The target is a UPF0033 domain-containing protein from Euryarchaeota.

Target sequence: MELKLKQIEDGVFELDVRGNACPFPQIYTELALKKIGDARLEIITDNPPSARDLPIVLKKRGYQVESEKEGDHWRIKIWK

Starting nanobody (VHH), numbered sequentially along the chain: EVQLVESGGGLVQAGGSLRLSCVASGIGANLDFMAWYRQPPGNERDWVATITLSAIYYADSVKGRFTVSRDNAKNTLYLQMNSLEPEDTATYYCWDIERNIWGQGTLVTVSS

A model of the two together, with the target as the first chain:
Amino acid sequence: MELKLKQIEDGVFELDVRGNACPFPQIYTELALKKIGDARLEIITDNPPSARDLPIVLKKRGYQVESEKEGDHWRIKIWK
Amino acid sequence: EVQLVESGGGLVQAGGSLRLSCVASGIGANLDFMAWYRQPPGNERDWVATITLSAIYYADSVKGRFTVSRDNAKNTLYLQMNSLEPEDTATYYCWDIERNIWGQGTLVTVSS
Repeated sequence: MELKLKQIEDGVFELDVRGNACPFPQIYTELALKKIGDARLEIITDNPPSARDLPIVLKKRGYQVESEKEGDHWRIKIWK
Repeated sequence: EVQLVESGGGLVQAGGSLRLSCVASGIGANLDFMAWYRQPPGNERDWVATITLSAIYYADSVKGRFTVSRDNAKNTLYLQMNSLEPEDTATYYCWDIERNIWGQGTLVTVSS
């Protein structure tokens, strides 16, 4: 239940949403973006539908998005 | 401190309707990220619905029957439950996701 959001570099936060099925990765991403403001966000997900859909939704909202598969999970990097 | 109080539960016949309320109070209270969960007797809490700043999400088991709304002027979250089934019998909780605060719950019993 606790949001797994941590600062990993100055101005860069990491959100770990592994173990969550739809729609929780998207819900937690929205909450993290509210909390961090203009900082950069890196999302870790092991849910294939979320890895496909999060970049699409975020690009429509005006974010720049890069996604990489890293072994058994995806890392989705988000900035403006 | 933020507090949540649910109300509106009761006994209803299958096919009926109920509207639950969740009133948020206290300094810093808002309804920006809120959820409904339910706990059937003897079982774990199950997710029902979530409302965020941009969207409303529903569990498959309640889609088309349940509707979430909020009234920010009254600091009140609503759950409209239609076409109720005995399987909907549970204690219903609201959850402030942002603050990780739960209400104490309101019991809904659906009889045949």

Every structure and binding outcome here was computed; nothing was measured.

## N100R

In the N100R variant, predicted recognition of the target improved over the starting design. In the binder's CDR3, N100 had only grazed target M1, whereas the longer arginine packed against target E2. Extra reach probably helped, and the opposite charges may have too, although no salt bridge appeared. This variant became the reference, the design on which further mutations were made.

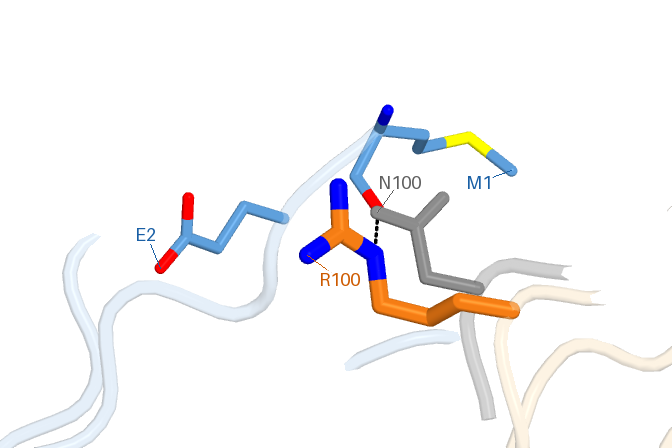
N100R beside target M1 and E2, with the old side chain gray, the new one orange and target residues blue. Throughout, dashed lines are the polar contacts of just the one model drawn; the text goes by what most predictions agree on, which may be fewer bonds.

## D32L

Against the target, the D32L variant was predicted to perform worse than the reference. D32, in CDR1, had formed a salt bridge with target K34, and leucine made only glancing contact with that lysine. Binder L53 and S54 gained backbone hydrogen bonds to target E30, but these apparently did not offset the lost charge pair and other lost contacts. D32 stayed.

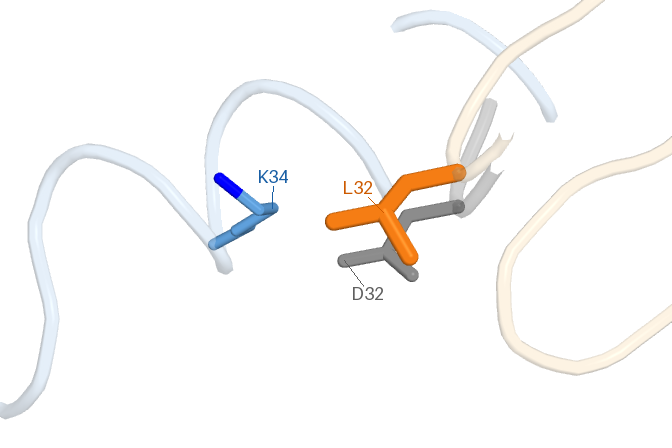
D32L beside target K34.

## Y57K

In silico, Y57K lowered affinity for the target sharply. The CDR2 tyrosine had lain against target P23, Q26 and I27 and hydrogen-bonded to Q26 and E30. With lysine, the binder could not be placed reliably, so there were no new contacts to interpret. A flexible, charged chain was presumably a poor substitute for a broad ring on this partly nonpolar patch.

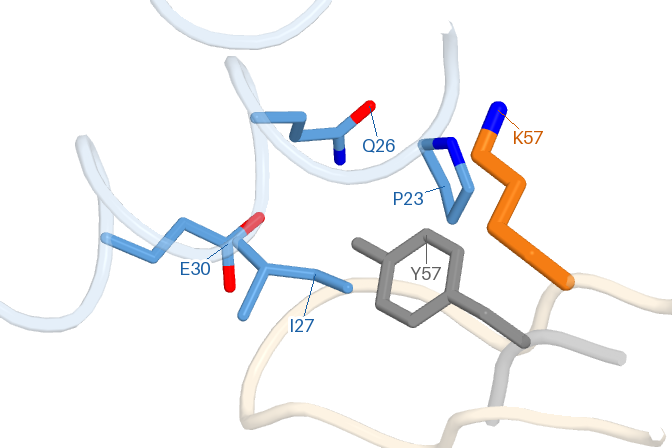
Y57K with target P23, Q26, I27 and E30.

## F33L+S54A

The F33L+S54A form of the binder was predicted to grip the target far less tightly. F33 in CDR1 had packed against target E30, L31 and K34, while S54 in CDR2 had hydrogen-bonded to E30. Removing both the ring and the hydroxyl left no trustworthy binding mode, and the damage could not be assigned to either mutation alone.

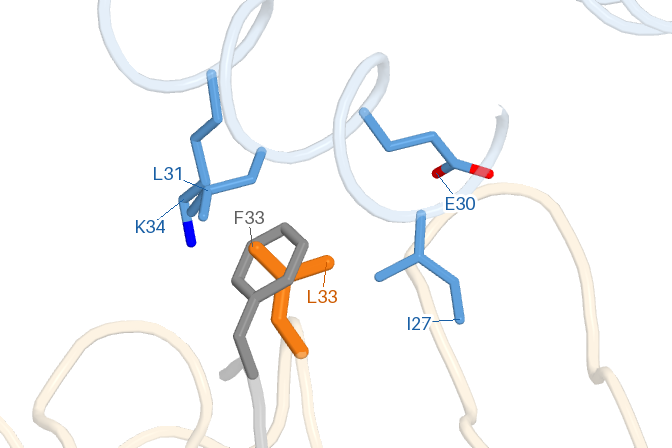
F33L with target I27, E30, L31 and K34.

## D32T

Incorporating D32T reduced predicted affinity. Threonine is small and polar but uncharged, and it scarcely reached target K34. As with leucine, the salt bridge disappeared, along with the hydrogen bond from binder Y57 to target E30. Polarity alone did not seem to replace the aspartate in this background.

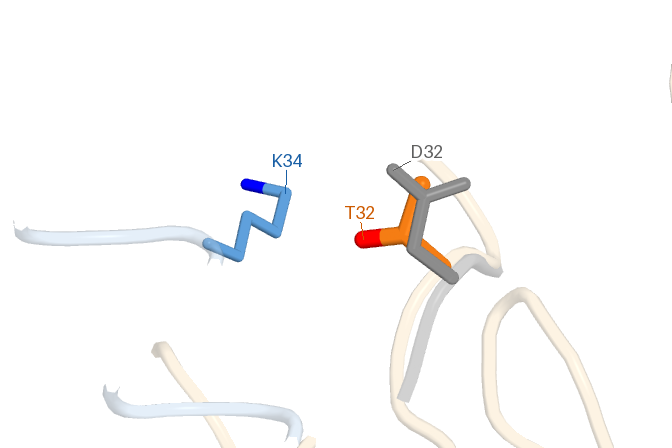
D32T beside target K34.

## F33A+T50P

The binder bearing F33A+T50P fell far below the reference in the predictions. A33 retained target L31 but lost E30 and K34. In CDR2, P50 kept the threonine's contact with target I27 and added F24. The missing ring could explain the decline, but so could proline's constraint on the backbone, and this variant did not separate them.

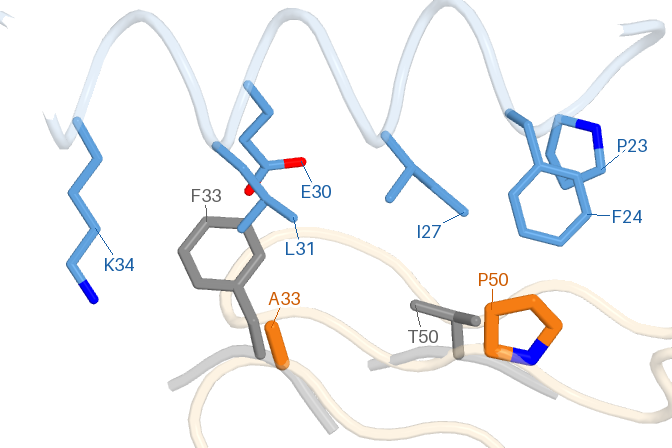
F33A+T50P with target P23, F24, I27, E30, L31 and K34.

## E98D

In the E98D variant, predicted recognition was about equal to that of the reference. E98, in CDR3, had packed against target L31 and K34 and formed a salt bridge with K34. The shorter aspartate gave up the packing on K34, kept the other contacts and added a salt bridge to target K35. Either acid seemed to suit this basic patch, and E98 was retained.

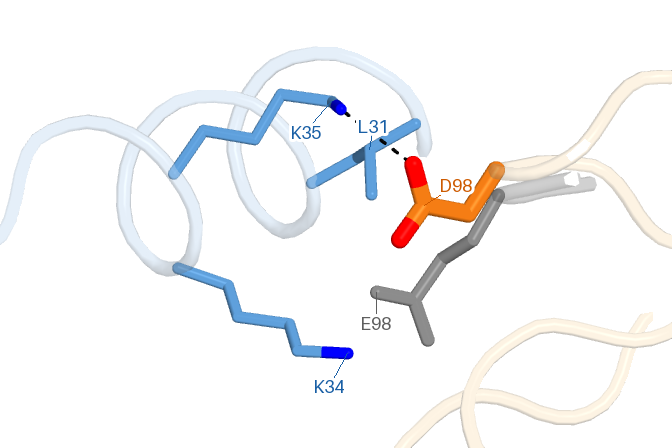
E98D with target L31, K34 and K35.

## T52R

Against the target, the T52R variant was predicted to perform far worse than the reference. T52, in CDR2, had both touched and hydrogen-bonded to target E30. Arginine might look a natural partner for that glutamate, yet no dependable complex emerged. The likeliest reading is that a site fitting threonine had no room for so long a side chain.

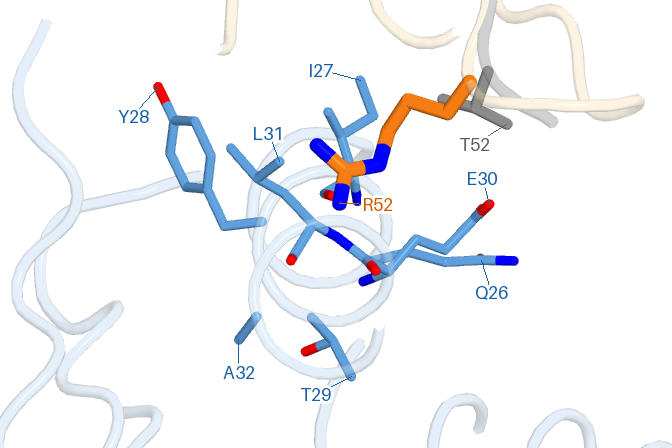
T52R laid onto the reference pose, with target residues Q26 through A32.

## F33K

In silico, F33K greatly lowered affinity for the target. The phenylalanine's packing against target E30, L31 and K34 vanished, lysine found no stable partner, and the binder adopted a different pose. This single mutation pointed to the importance of F33 itself. Lysine lacks its flat nonpolar face and may also have been repelled by target K34.

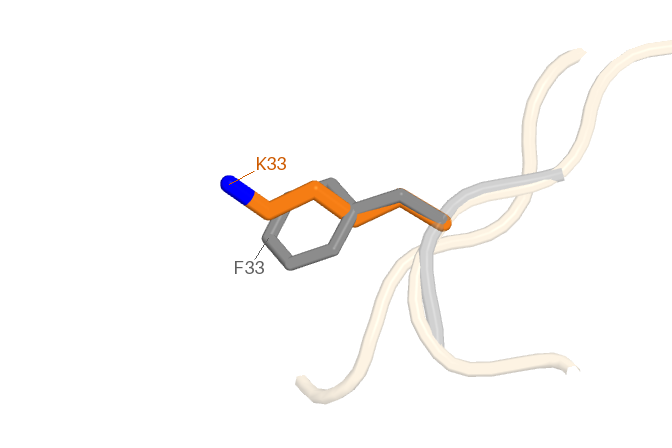
F33K with the old binder laid onto the new pose and no target residue near enough to draw.

## Y57K+R100H

The Y57K+R100H form was predicted to hold the target much less tightly. In place of the tyrosine's packing and hydrogen bonds, K57 merely brushed target C22, Q26 and D53. H100 lost target E2 and only skimmed M1, and the binder's framework W47 came off target F24. Y57K had been very damaging alone, so the histidine's share remained unclear.

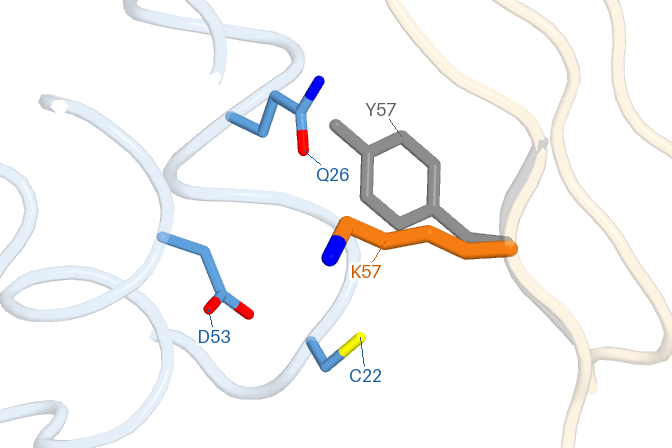
Y57K with target C22, Q26 and D53, the old binder laid onto the new pose.

## F33N+T50A

Incorporating F33N+T50A cut predicted affinity severely. N33 kept only target L31, and A50 was left with marginal contact to target I27. The pose shifted: binder T52 and I97 settled against I27, while binder T52 and Y57 lost their hydrogen bonds to target E30. Shrinking two side chains probably changed how the binder sat on the helix, though neither could be blamed separately.

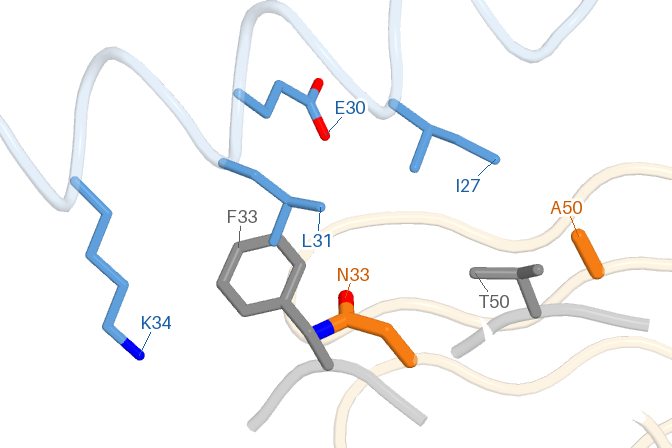
F33N+T50A with target I27, E30, L31 and K34.

## D32S+R100L

The binder bearing D32S+R100L performed much like the reference in the predictions and was not carried forward. L100 still packed against target E2, suggesting that this contact did not require a positive charge. S32 lost the salt bridge to target K34, yet the penalty seen with D32L and D32T did not appear. Serine may have been better tolerated, or L100 may have compensated; the contacts did not settle it.

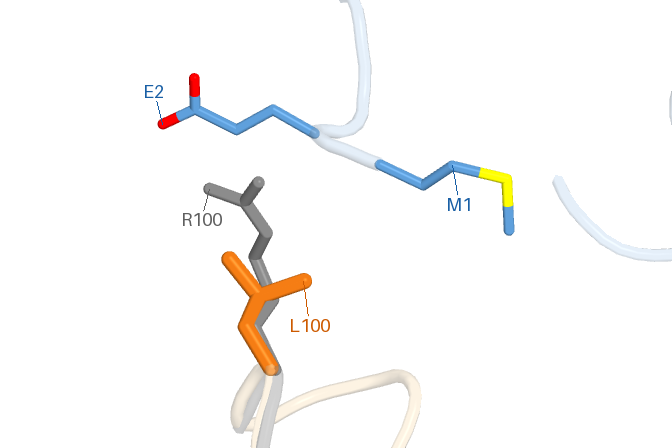
R100L beside target M1 and E2.

## Y57S

In the Y57S variant, predicted recognition was far poorer than in the reference. Serine held on to target P23 but lost the packing against Q26 and I27 and the tyrosine's hydrogen bonds. Backbone hydrogen bonds from binder L53 and S54 to target E30 did not rescue it. A hydroxyl on so short a side chain apparently could not stand in for tyrosine.

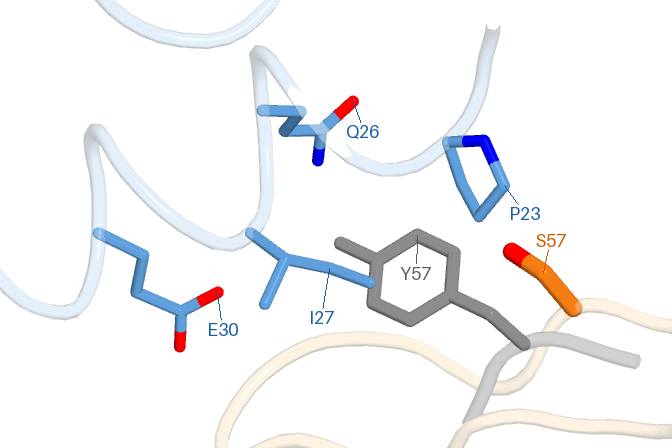
Y57S with target P23, Q26, I27 and E30.

## S54E+Y57F

Against the target, the S54E+Y57F variant was predicted to perform better than the reference. F57 preserved the packing against target P23, Q26 and I27 without the tyrosine's hydrogen bonds. Set beside the lysine and serine results, this suggested that the ring was what mattered. E54 exchanged the serine's hydrogen bond to target E30 for packing against E30 and R61. Neither mutation could be credited alone, and both joined N100R in the new reference.

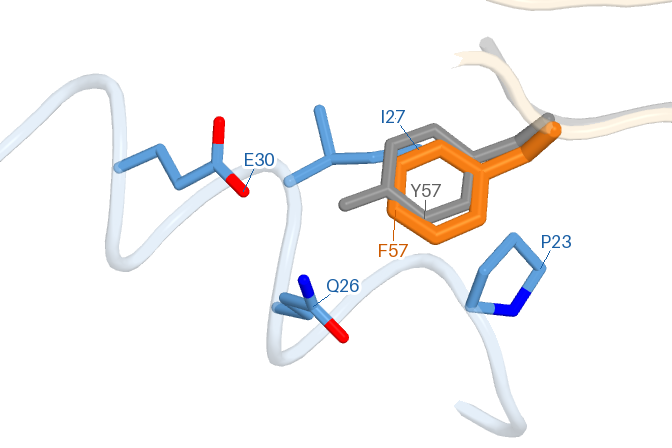
Y57F with target P23, Q26, I27 and E30.

## A55S

In silico, A55S raised affinity for the target. This CDR2 alanine had made little contact with target E30 and R61, whereas serine hydrogen-bonded to both and to Q26. Its hydroxyl plausibly satisfied polar groups that binder Y57 and S54 had once served. Binder E54 also gained a salt bridge with target R61, although it now lay near the like charge of E30. A55S was added to the reference.

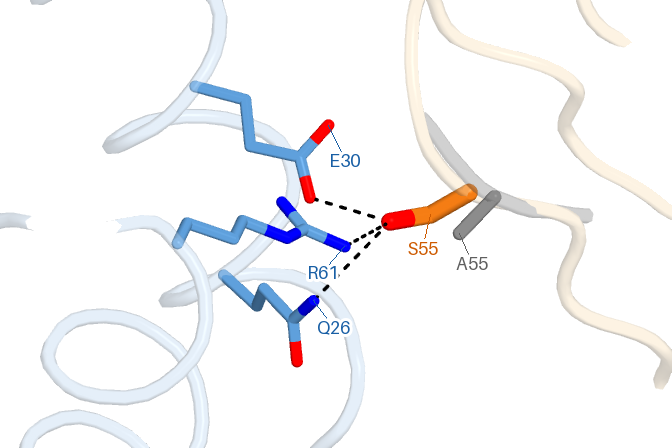
A55S with target Q26, E30 and R61.

## L53F+F57T

The L53F+F57T form was predicted to grip the target far less tightly. L53, in CDR2, had only grazed target K34, while F57 had covered target P23, Q26 and I27. The variant could not be positioned with confidence. That fitted the earlier losses of the ring at position 57, though added bulk at 53 may have contributed.

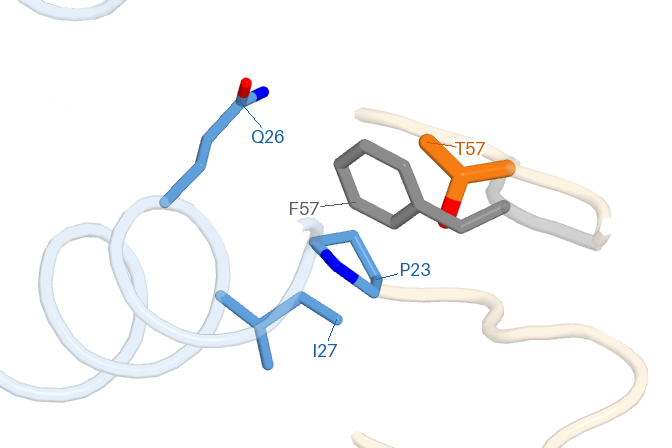
F57T with target P23, Q26 and I27.

## T52D

Incorporating T52D reduced predicted affinity steeply. In the current reference, T52 packed against target I27 and hydrogen-bonded to E30. Aspartate kept the packing but replaced a hydrogen-bond donor with a negative charge beside that glutamate, making repulsion a likely cause. Binder S55 also lost its hydrogen bond to target Q26, and binder F33 its contact with target K34. T52 stayed.

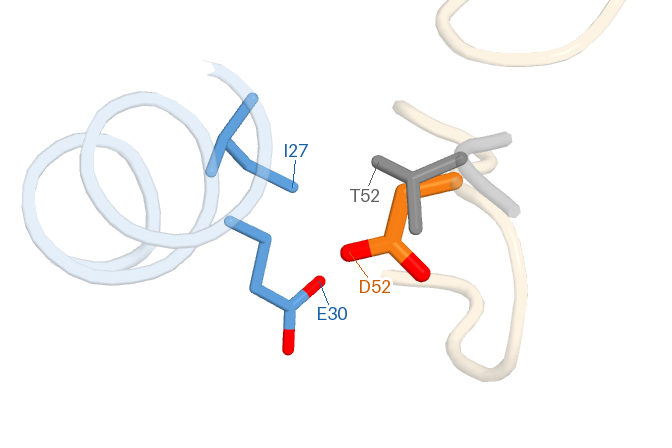
T52D with target I27 and E30.

## What the target wants

The best design carried N100R+S54E+A55S+Y57F. It was predicted to be far better than the starting nanobody, with a confidently modelled interface.

Final sequence: EVQLVESGGGLVQAGGSLRLSCVASGIGANLDFMAWYRQPPGNERDWVATITLESIFYADSVKGRFTVSRDNAKNTLYLQMNSLEPEDTATYYCWDIERRIWGQGTLVTVSS

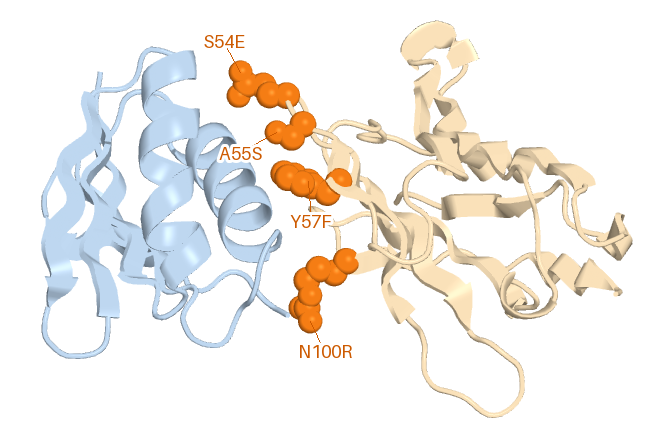
The whole final complex, with the target pale blue, the binder pale orange and side chains that differ from the start as orange spheres.

The predictions favor two aromatic anchors on the binder: F33 against target E30, L31 and K34, and a ring at position 57 over target P23, Q26 and I27. Phenylalanine sufficed at 57, at least alongside E54, and every variant that removed either ring fared far worse. Binder W47 adds packing against target P23 and F24, and binder T50 against I27, though neither was tested in isolation.

Around target E30, the predictions favor small hydrogen-bond donors, T52 and S55, with the serine also reaching target Q26 and R61. Both bulky arginine and acidic aspartate are best avoided at binder position 52. An acid was accommodated at 54, perhaps because it could pair with target R61.

Toward target K34, the favored arrangement is an acid at binder position 32 and either acid at 98, although D32 could be spared in D32S+R100L. At position 100, the predictions favor a side chain that packs against target E2, as arginine and leucine did.